Minibinder substitutions against a Hymenobacter BLUF domain-containing protein

The binder covers a surface made up of the target's N-terminal tail, part of its beta sheet with an adjoining loop, and one side of a helix. The target is a BLUF domain-containing protein from Hymenobacter, and the binder is a 76-residue miniprotein that meets it mainly through beta strands. None of these binders has been made or assayed, so all structures and binding effects are computed predictions.

Target sequence: MPFPSPLFRLVYHSQAVESFTPEALDMLLRRARSRNAQHRISGLLLYSEGRFLQVIEGPGPALDRLYSLIEADPRHCEVRTLAYEPLTTRAFPDWRMGYLPVEAAALEQATGFLSLAATPGFAAHPPAELWELLRSFAQGQLVDG

Starting binder: MKEEYLKKYRELIKKGYLKLVKLGDNQWYLKNSADKDWRFVVRYFPENDVYVLYMYNIKEREELYAPFSSLEEALQ

Modelled complex:
């Protein structure tokens, strides 16, 4: 019986070169979900006012391959790694790539985070540091991890 | 290639560049302060009673592993 590889979580922030339309976001998400299913990657994408925050979880080699493609994508710039740490339990085990539209006010309140935590697949015990990154993004701030 | 990975690992341990961080009951991260191309994790598998060291090099995109009978042996 093989010994499964350790899991990691990678969080990054970036700026879209041009704002994404809802159709472009749908296309991005469909491709991400298909790719993530094939590589044991799960995650969450937030988009607000031309800014991306993405959380991805999976085996280290798979994350590194995906992240190099993400860094090379010309549709965004200023890609900054906010966290890249090993984990024991996924925060998004059932999501190949979840998407939550982020209204600036929705994540500033504890109630807004409770709504995200109640979303199926998201409530699986996210760490406090992850919640702080999500909150900072919703407030229009960048957080180094 | 496995011998080369183990040699790198032991070099970094002996020089004090790997800090042990426990990630729950059965997993340890050996945080590397010197060479960001290398990642090291130890996992314990209770059903097999084995400690497995994973050695991953980002540039070669290759992950290798080595079994040990104890955490102490894995950390030498």
């Amino acid at each position: 019986m093989p010994f499964p590889s350790p899991l990691f979580r990678l969080v990054y922030h970036s700026q879209a070169v041009e704002s994404f339309t809802p159709e472009a976001l749908d296309m991005l998400l469909r491709r991400a979900r298909s790719r993530n299913a094939q590589h044991r990657i799960s995650g969450l994408l937030l988009y607000s006012e031309g800014r991306f925050l993405q959380v991805i979880e999976g085996p280290g080699p798979a994350l590194d391959r995906l992240y190099s493609l993400i860094e090379a994508d010309p549709r965004h710039c200023e890609v900054r790694t906010l966290a890249y740490e090993p984990l024991t339990t996924r925060a998004f085990p059932d999501w190949r790539m979840g998407y939550l539209p982020v209204e600036a006010a929705a994540l500033e309140q504890a109630t807004g985070f409770l709504s995200l935590a109640a979303t199926p697949g998201f409530a699986a015990h996210p760490p406090a540091e992850l919640w702080e990154l999500l909150r900072s993004f919703a407030q229009g701030q960048l957080v180094d991890g | 290639m496995k011998e080369e990975y183990l040699k790198k690992y032991r070099e970094l341990i002996k020089k004090g560049y790997l800090k042990l961080v426990k990630l729950g009951d059965n997993q340890w991260y050996l945080k590397n302060s010197a060479d960001k191309d290398w990642r090291f994790v130890v996992r314990y598998f209770p059903e097999n009673d084995v400690y497995v060291l994973y050695m991953y090099n980002i540039k070669e995109r290759e992950e290798l592993y080595a079994p040990f009978s104890s955490l102490e042996e894995a950390l030498q």

Each mutant is built on the running best, initially the starting binder, and compared with it. Substitutions always refer to the binder.

Mutant 1. The substitution p.Arg39Gln replaces a third-strand arginine that lies against target Phe8 and Tyr84 and forms a salt bridge with target Asp64. When it is introduced into the running best, predicted binding is left essentially unchanged. Glutamine loses the salt bridge but still touches Phe8 and hydrogen-bonds to the Tyr84 backbone, which may compensate. Arg39 stays.

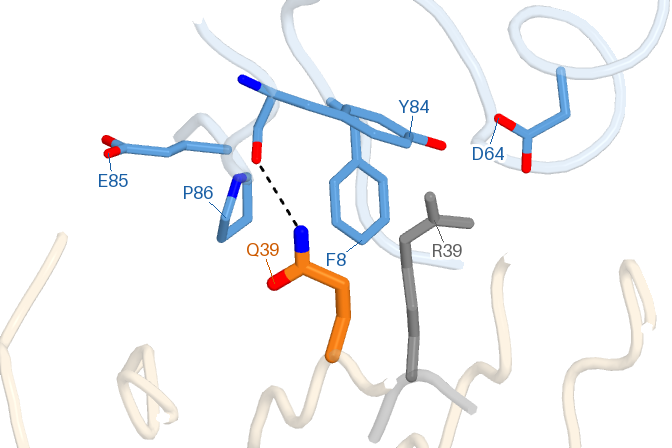
Close-up of p.Arg39Gln with target Phe8, Asp64 and Tyr84, showing the old side chain in gray, the new one in orange and target residues in blue. These views use one predicted model apiece and draw its polar contacts as dashes; only those that persist from model to model count as bonds in the text.

Mutant 2. In p.Ile58Arg, the residue replaced is a loop isoleucine that only grazes target Asp64. This variant's modelled binding is stronger than that of the running best. Arg58 rests against target Tyr84 and takes over the Asp64 salt bridge from binder Arg39. A long, positive side chain probably suits this acidic spot better than a short hydrophobic one. The mutant becomes the running best.

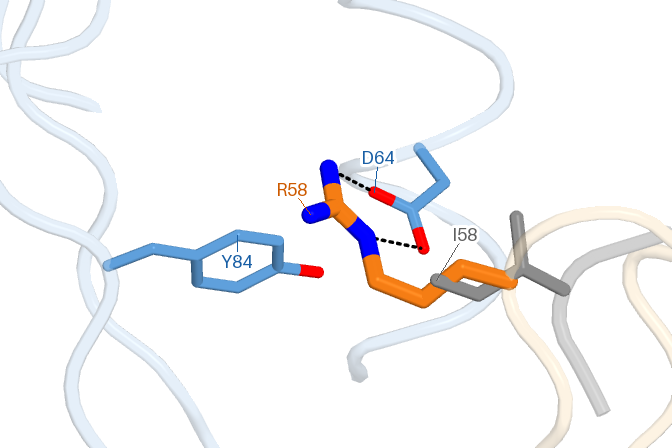
Close-up of p.Ile58Arg with target Asp64 and Tyr84.

Mutant 3. The pair p.Phe45Tyr + p.Arg58Met alters a third-strand ring lying on target Phe3 and Pro4, along with the arginine that contacts target Asp64 and Tyr84. In this binder, the pair sharply reduces predicted binding. No reliable model of the complex emerges, so neither substitution can be blamed individually, although methionine cannot form a salt bridge. Both are dropped.

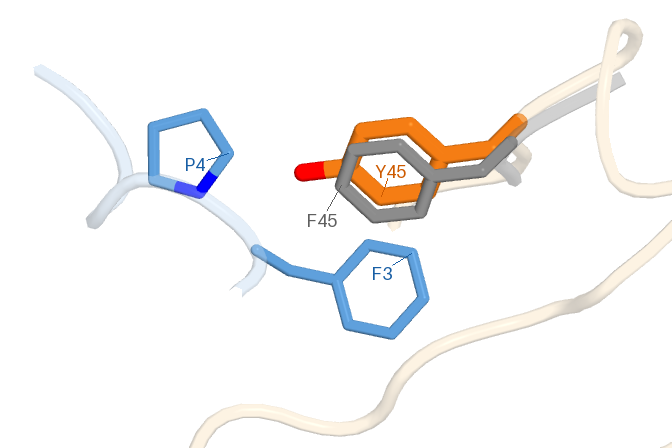
Close-up of p.Phe45Tyr with target Phe3 and Pro4.

Mutant 4. Here p.Phe45Tyr alone adds a hydroxyl to the ring that covers target Phe3 and Pro4. In terms of computed binding, the variant is impaired. Tyr45 keeps Phe3 but loses Pro4, and binder Asn48 slips off Phe3, suggesting that the hydroxyl disturbs the fit around the tail. The loss is smaller than in mutant 3, so p.Arg58Met probably contributes there. Phe45 stays.

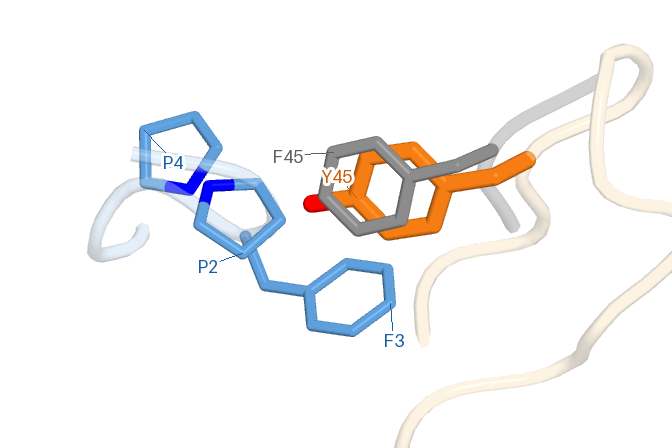
Close-up of p.Phe45Tyr with target Pro2, Phe3 and Pro4.

Mutant 5. The substitution p.Tyr29Phe removes the hydroxyl from a second-strand ring that sits against target Pro86. Under this change, binding is predicted to be worse. Phenylalanine still touches Pro86, so the contacts offer no explanation. Tyr29 stays.

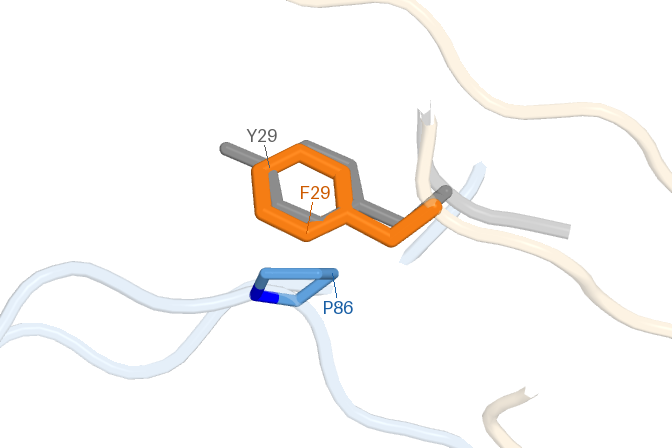
Close-up of p.Tyr29Phe with target Pro86.

Mutant 6. With p.Asn48Tyr, an aromatic ring replaces a small polar loop residue touching target Phe3. When it is introduced into the running best, predicted binding improves. Tyr48 also touches Phe3 and plausibly gives that hydrophobic ring a broader partner. Elsewhere, binder Tyr29 reaches target Glu85, binder Lys31 forms a salt bridge with it, and binder Arg39 hydrogen-bonds to the target's Tyr84 backbone, while binder Tyr54 loses its hydrogen bonds to the tail. This is the new running best.

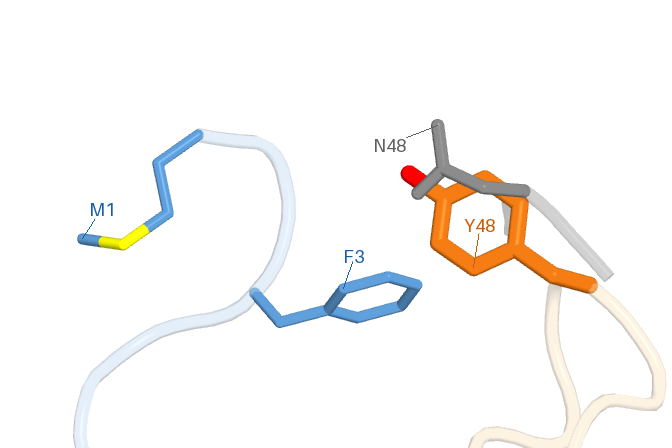
Close-up of p.Asn48Tyr with target Met1 and Phe3.

Mutant 7. The pair p.Gln27Leu + p.Tyr54Phe removes polar groups from the second and fourth strands. Binder Gln27 hydrogen-bonds to the backbone of target Leu87 and touches Thr88, while binder Tyr54 lies against target Pro6 and Phe8. The variant's modelled binding is far weaker than that of the running best. Leu27 keeps the Thr88 contact without the hydrogen bond, Phe54 lies along target Phe3 to Pro6, and the salt bridge to target Glu85 disappears. This mutant alone cannot apportion the loss, and both substitutions are discarded.

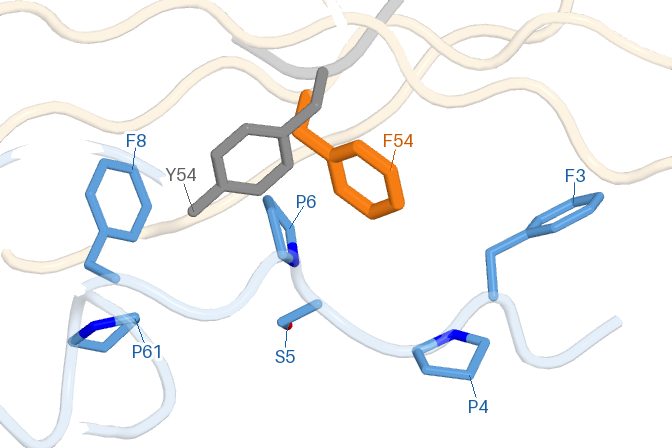
Close-up of p.Tyr54Phe with target Phe3, Pro4, Ser5, Pro6 and Phe8.

Mutant 8. The substitution p.Tyr29Trp enlarges the ring that now touches target Glu85 and Pro86. In this binder, it reduces predicted binding. Tryptophan keeps both contacts, but the links from binder Lys31 to Glu85 and from binder Arg39 to the target's Tyr84 backbone are lost. Since phenylalanine also falls short, tyrosine's particular shape and hydroxyl may both matter. Tyr29 stays.

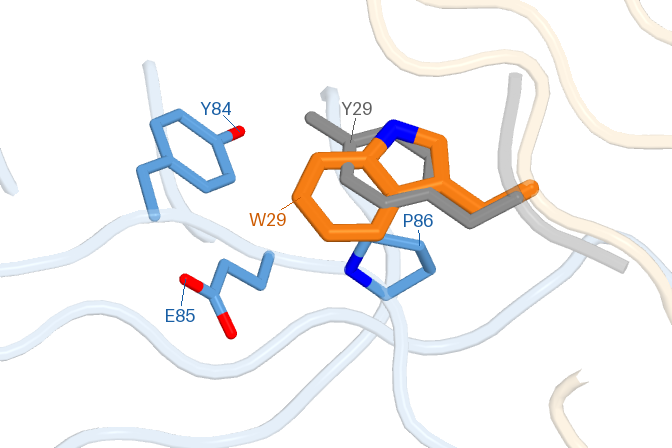
Close-up of p.Tyr29Trp with target Tyr84, Glu85 and Pro86.

Mutant 9. In p.Arg39Tyr, a ring replaces the arginine that touches target Phe8 and Tyr84 and hydrogen-bonds to the latter's backbone. As far as computed binding goes, the variant is essentially unchanged. Tyrosine contacts both target rings without that hydrogen bond. The salt bridge to target Glu85 goes, while the backbone of binder Leu23 gains a hydrogen bond to target Thr88. Taken with mutant 1, this suggests that position 39 does not need a charge. Arg39 is kept.

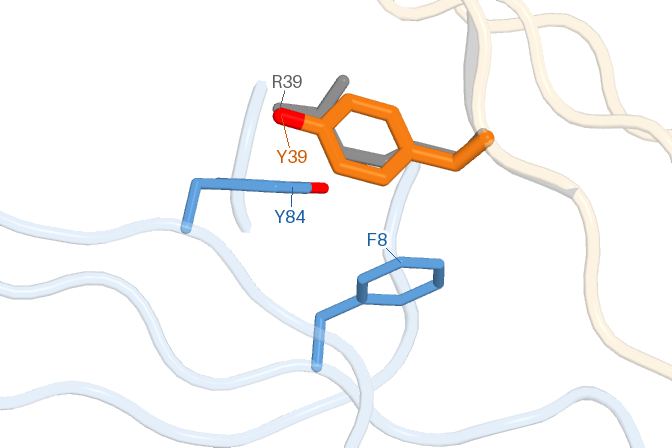
Close-up of p.Arg39Tyr with target Phe8 and Tyr84.

Mutant 10. On its own, p.Tyr54Phe takes the hydroxyl off the ring beside target Pro6 and Phe8. Under this substitution, predicted binding is worse. The ring leaves Phe8 for target Phe3 to Pro6, but cannot hydrogen-bond to the tail's backbone as tyrosine does in several other models, which may account for the loss. The drop is milder than in mutant 7, implying an added cost from p.Gln27Leu. Tyr54 stays.

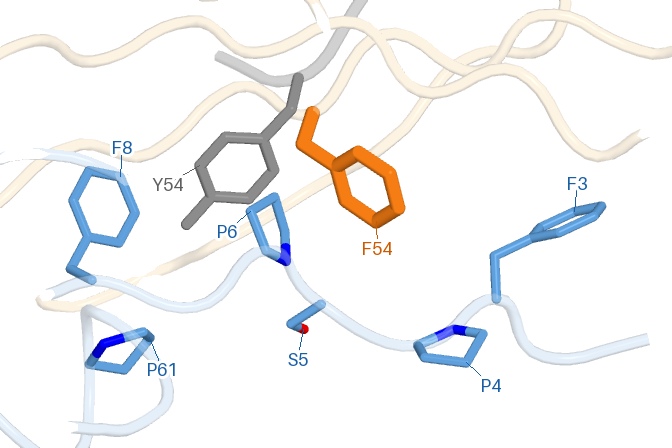
Close-up of p.Tyr54Phe with target Phe3, Pro4, Ser5, Pro6 and Phe8.

Mutant 11. The substitution p.Tyr56Val shortens a fourth-strand residue that lies against Gly60, Pro61 and Asp64 of the target helix and hydrogen-bonds to Asp64 and the Gly60 backbone. When it is introduced into the running best, modelled binding is greatly weakened. Valine touches only target Phe8, probably because it is too short to reach the helix, and it has no hydroxyl to offer. Tyr56 stays.

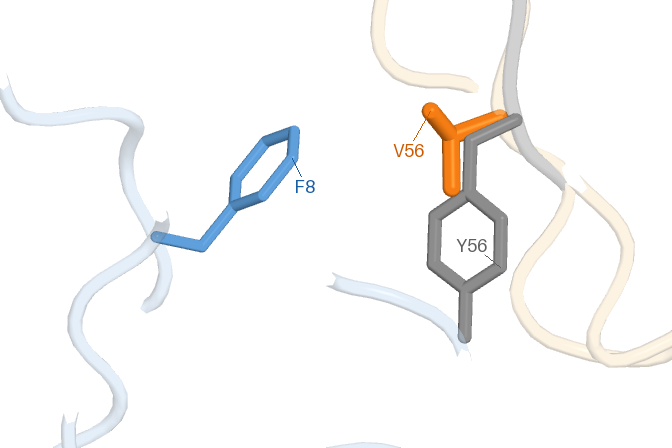
Close-up of p.Tyr56Val with target Phe8, with the old binder laid onto the new pose.

Mutant 12. With p.Arg61Ala, a methyl group replaces a fifth-strand arginine that touches target Asp64 and hydrogen-bonds to target Ser68. This variant's predicted binding is much weaker than that of the running best. Ala61 makes only a backbone hydrogen bond to target Arg65. The likely cost is the loss of a large side chain covering the helix. The substitution is dropped.

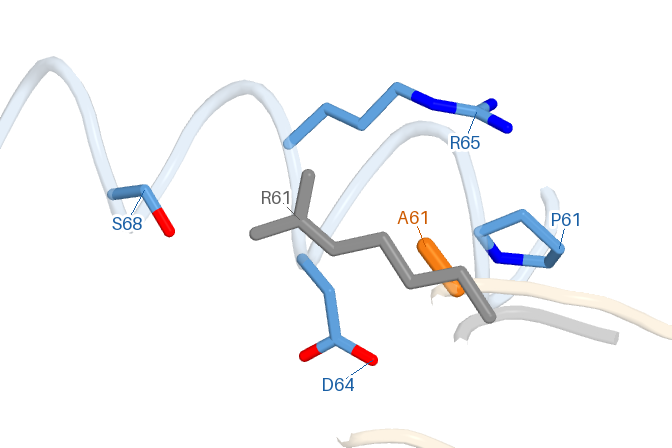
Close-up of p.Arg61Ala with target Asp64, Arg65 and Ser68.

Mutant 13. The pair p.Leu23Val + p.Tyr54Ile changes a first-strand leucine touching target Pro86 and the tyrosine beside target Pro6 and Phe8. In this binder, the pair greatly reduces computed binding. The binder cannot be placed reliably on the target. Both new side chains are shorter and might leave gaps, but their effects cannot be separated. Neither is kept.

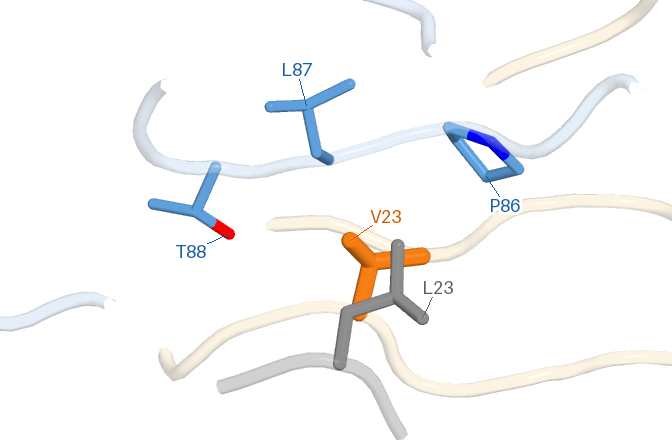
Close-up of p.Leu23Val with target Pro86, Leu87 and Thr88.

Mutant 14. The substitution p.Gln27Tyr puts a ring in place of the glutamine that hydrogen-bonds to the target's Leu87 backbone and touches Thr88. The variant's predicted binding is severely impaired. Tyrosine makes the same contacts, so these do not explain the result. The salt bridge to target Glu85 disappears, but it also does so in mutant 9 at little cost. The substitution is discarded.

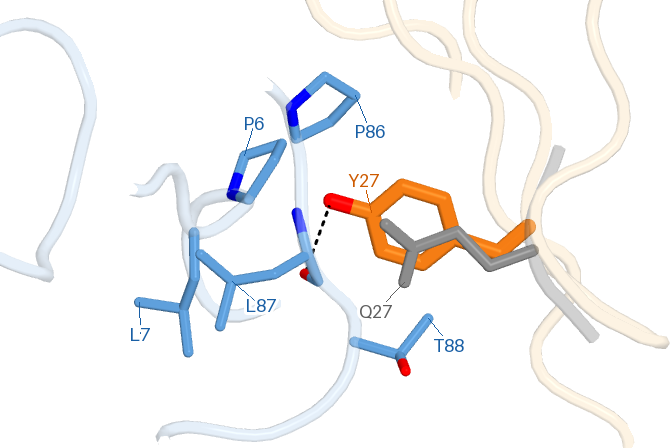
Close-up of p.Gln27Tyr with target Pro86, Leu87 and Thr88.

Mutant 15. The pair p.Gln27Met + p.Arg61Phe makes two polar positions hydrophobic. Binder Gln27 contacts target Leu87 and Thr88, and binder Arg61 contacts target Asp64 and Ser68. Under these substitutions, modelled binding is better. Met27 only brushes target Pro6, Pro86 and Leu87, while Phe61 spreads over target Asp64, Arg65 and Ser68, and binder Arg39 regains its Asp64 salt bridge. A ring may cover the helix well without placing a positive charge near Arg65, but neither substitution is tested alone, so the gain belongs to the pair. Both enter the running best.

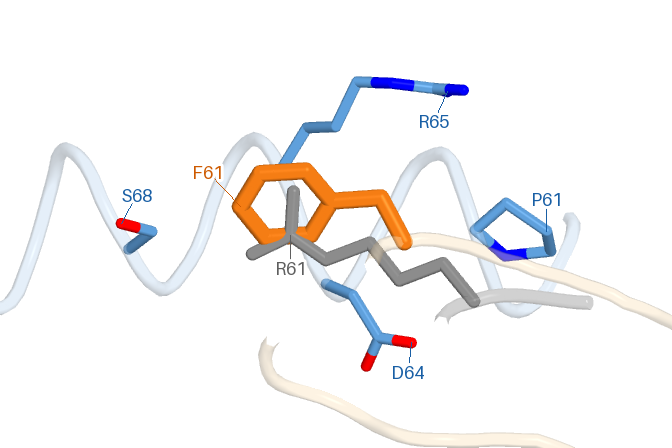
Close-up of p.Arg61Phe with target Asp64, Arg65 and Ser68.

Mutant 16. In p.Val52Met, a longer side chain replaces a fourth-strand valine touching target Phe3. When it is introduced into the running best, predicted binding stays about the same. Methionine also touches Phe3, and binder Tyr48 picks up target Pro2. Either hydrophobic residue appears adequate here, and Val52 is retained.

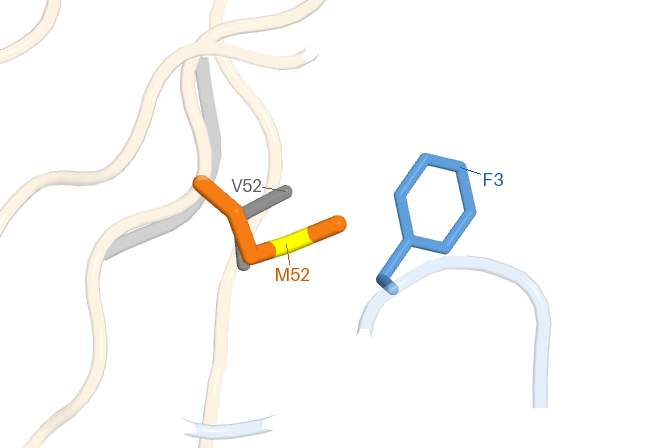
Close-up of p.Val52Met with target Phe3.

The best design overall is mutant 15, which carries p.Gln27Met + p.Asn48Tyr + p.Ile58Arg + p.Arg61Phe. It is predicted to bind far better than the starting binder, and its interface is modelled with confidence.

Final binder: MKEEYLKKYRELIKKGYLKLVKLGDNMWYLKNSADKDWRFVVRYFPEYDVYVLYMYNRKEFEELYAPFSSLEEALQ

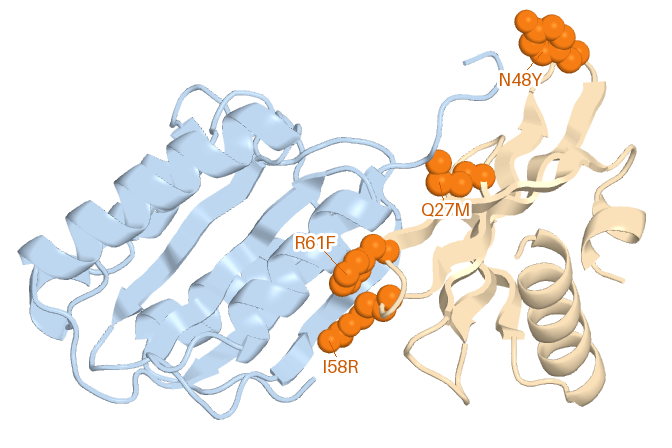
The whole final complex, with the target in pale blue, the binder in pale orange and the side chains that differ from the start as orange spheres.

At the target's tail, the predictions favor a hydrophobic cradle for Phe3, built from binder Phe45, Tyr48, Val50 and Val52, with methionine tolerated at 52. Binder Arg43 and Tyr54 hydrogen-bond to the tail's backbone, and binder Glu63 to target Ser5. Hydroxyl placement matters, with phenylalanine preferred at 45 and tyrosine at 54.

Along the target's helix, the predictions favor large side chains: binder Tyr56 against Gly60 and Pro61, binder Phe61 (alongside Met27) across Asp64, Arg65 and Ser68, and binder Arg58 near the acidic residues. In the final model, Arg58 forms its salt bridge with target Glu71, leaving the one with Asp64 to binder Arg39. Around the target's sheet, binder Leu23, Tyr29 and Val41 meet Pro86, and position 39 accepts arginine, glutamine or tyrosine beside target Phe8.

The changes to avoid, on these predictions, are small residues at binder positions 56 and 61, phenylalanine or tryptophan at 29, tyrosine and probably leucine at 27, probably methionine at 58, and shortening 23 and 54 together.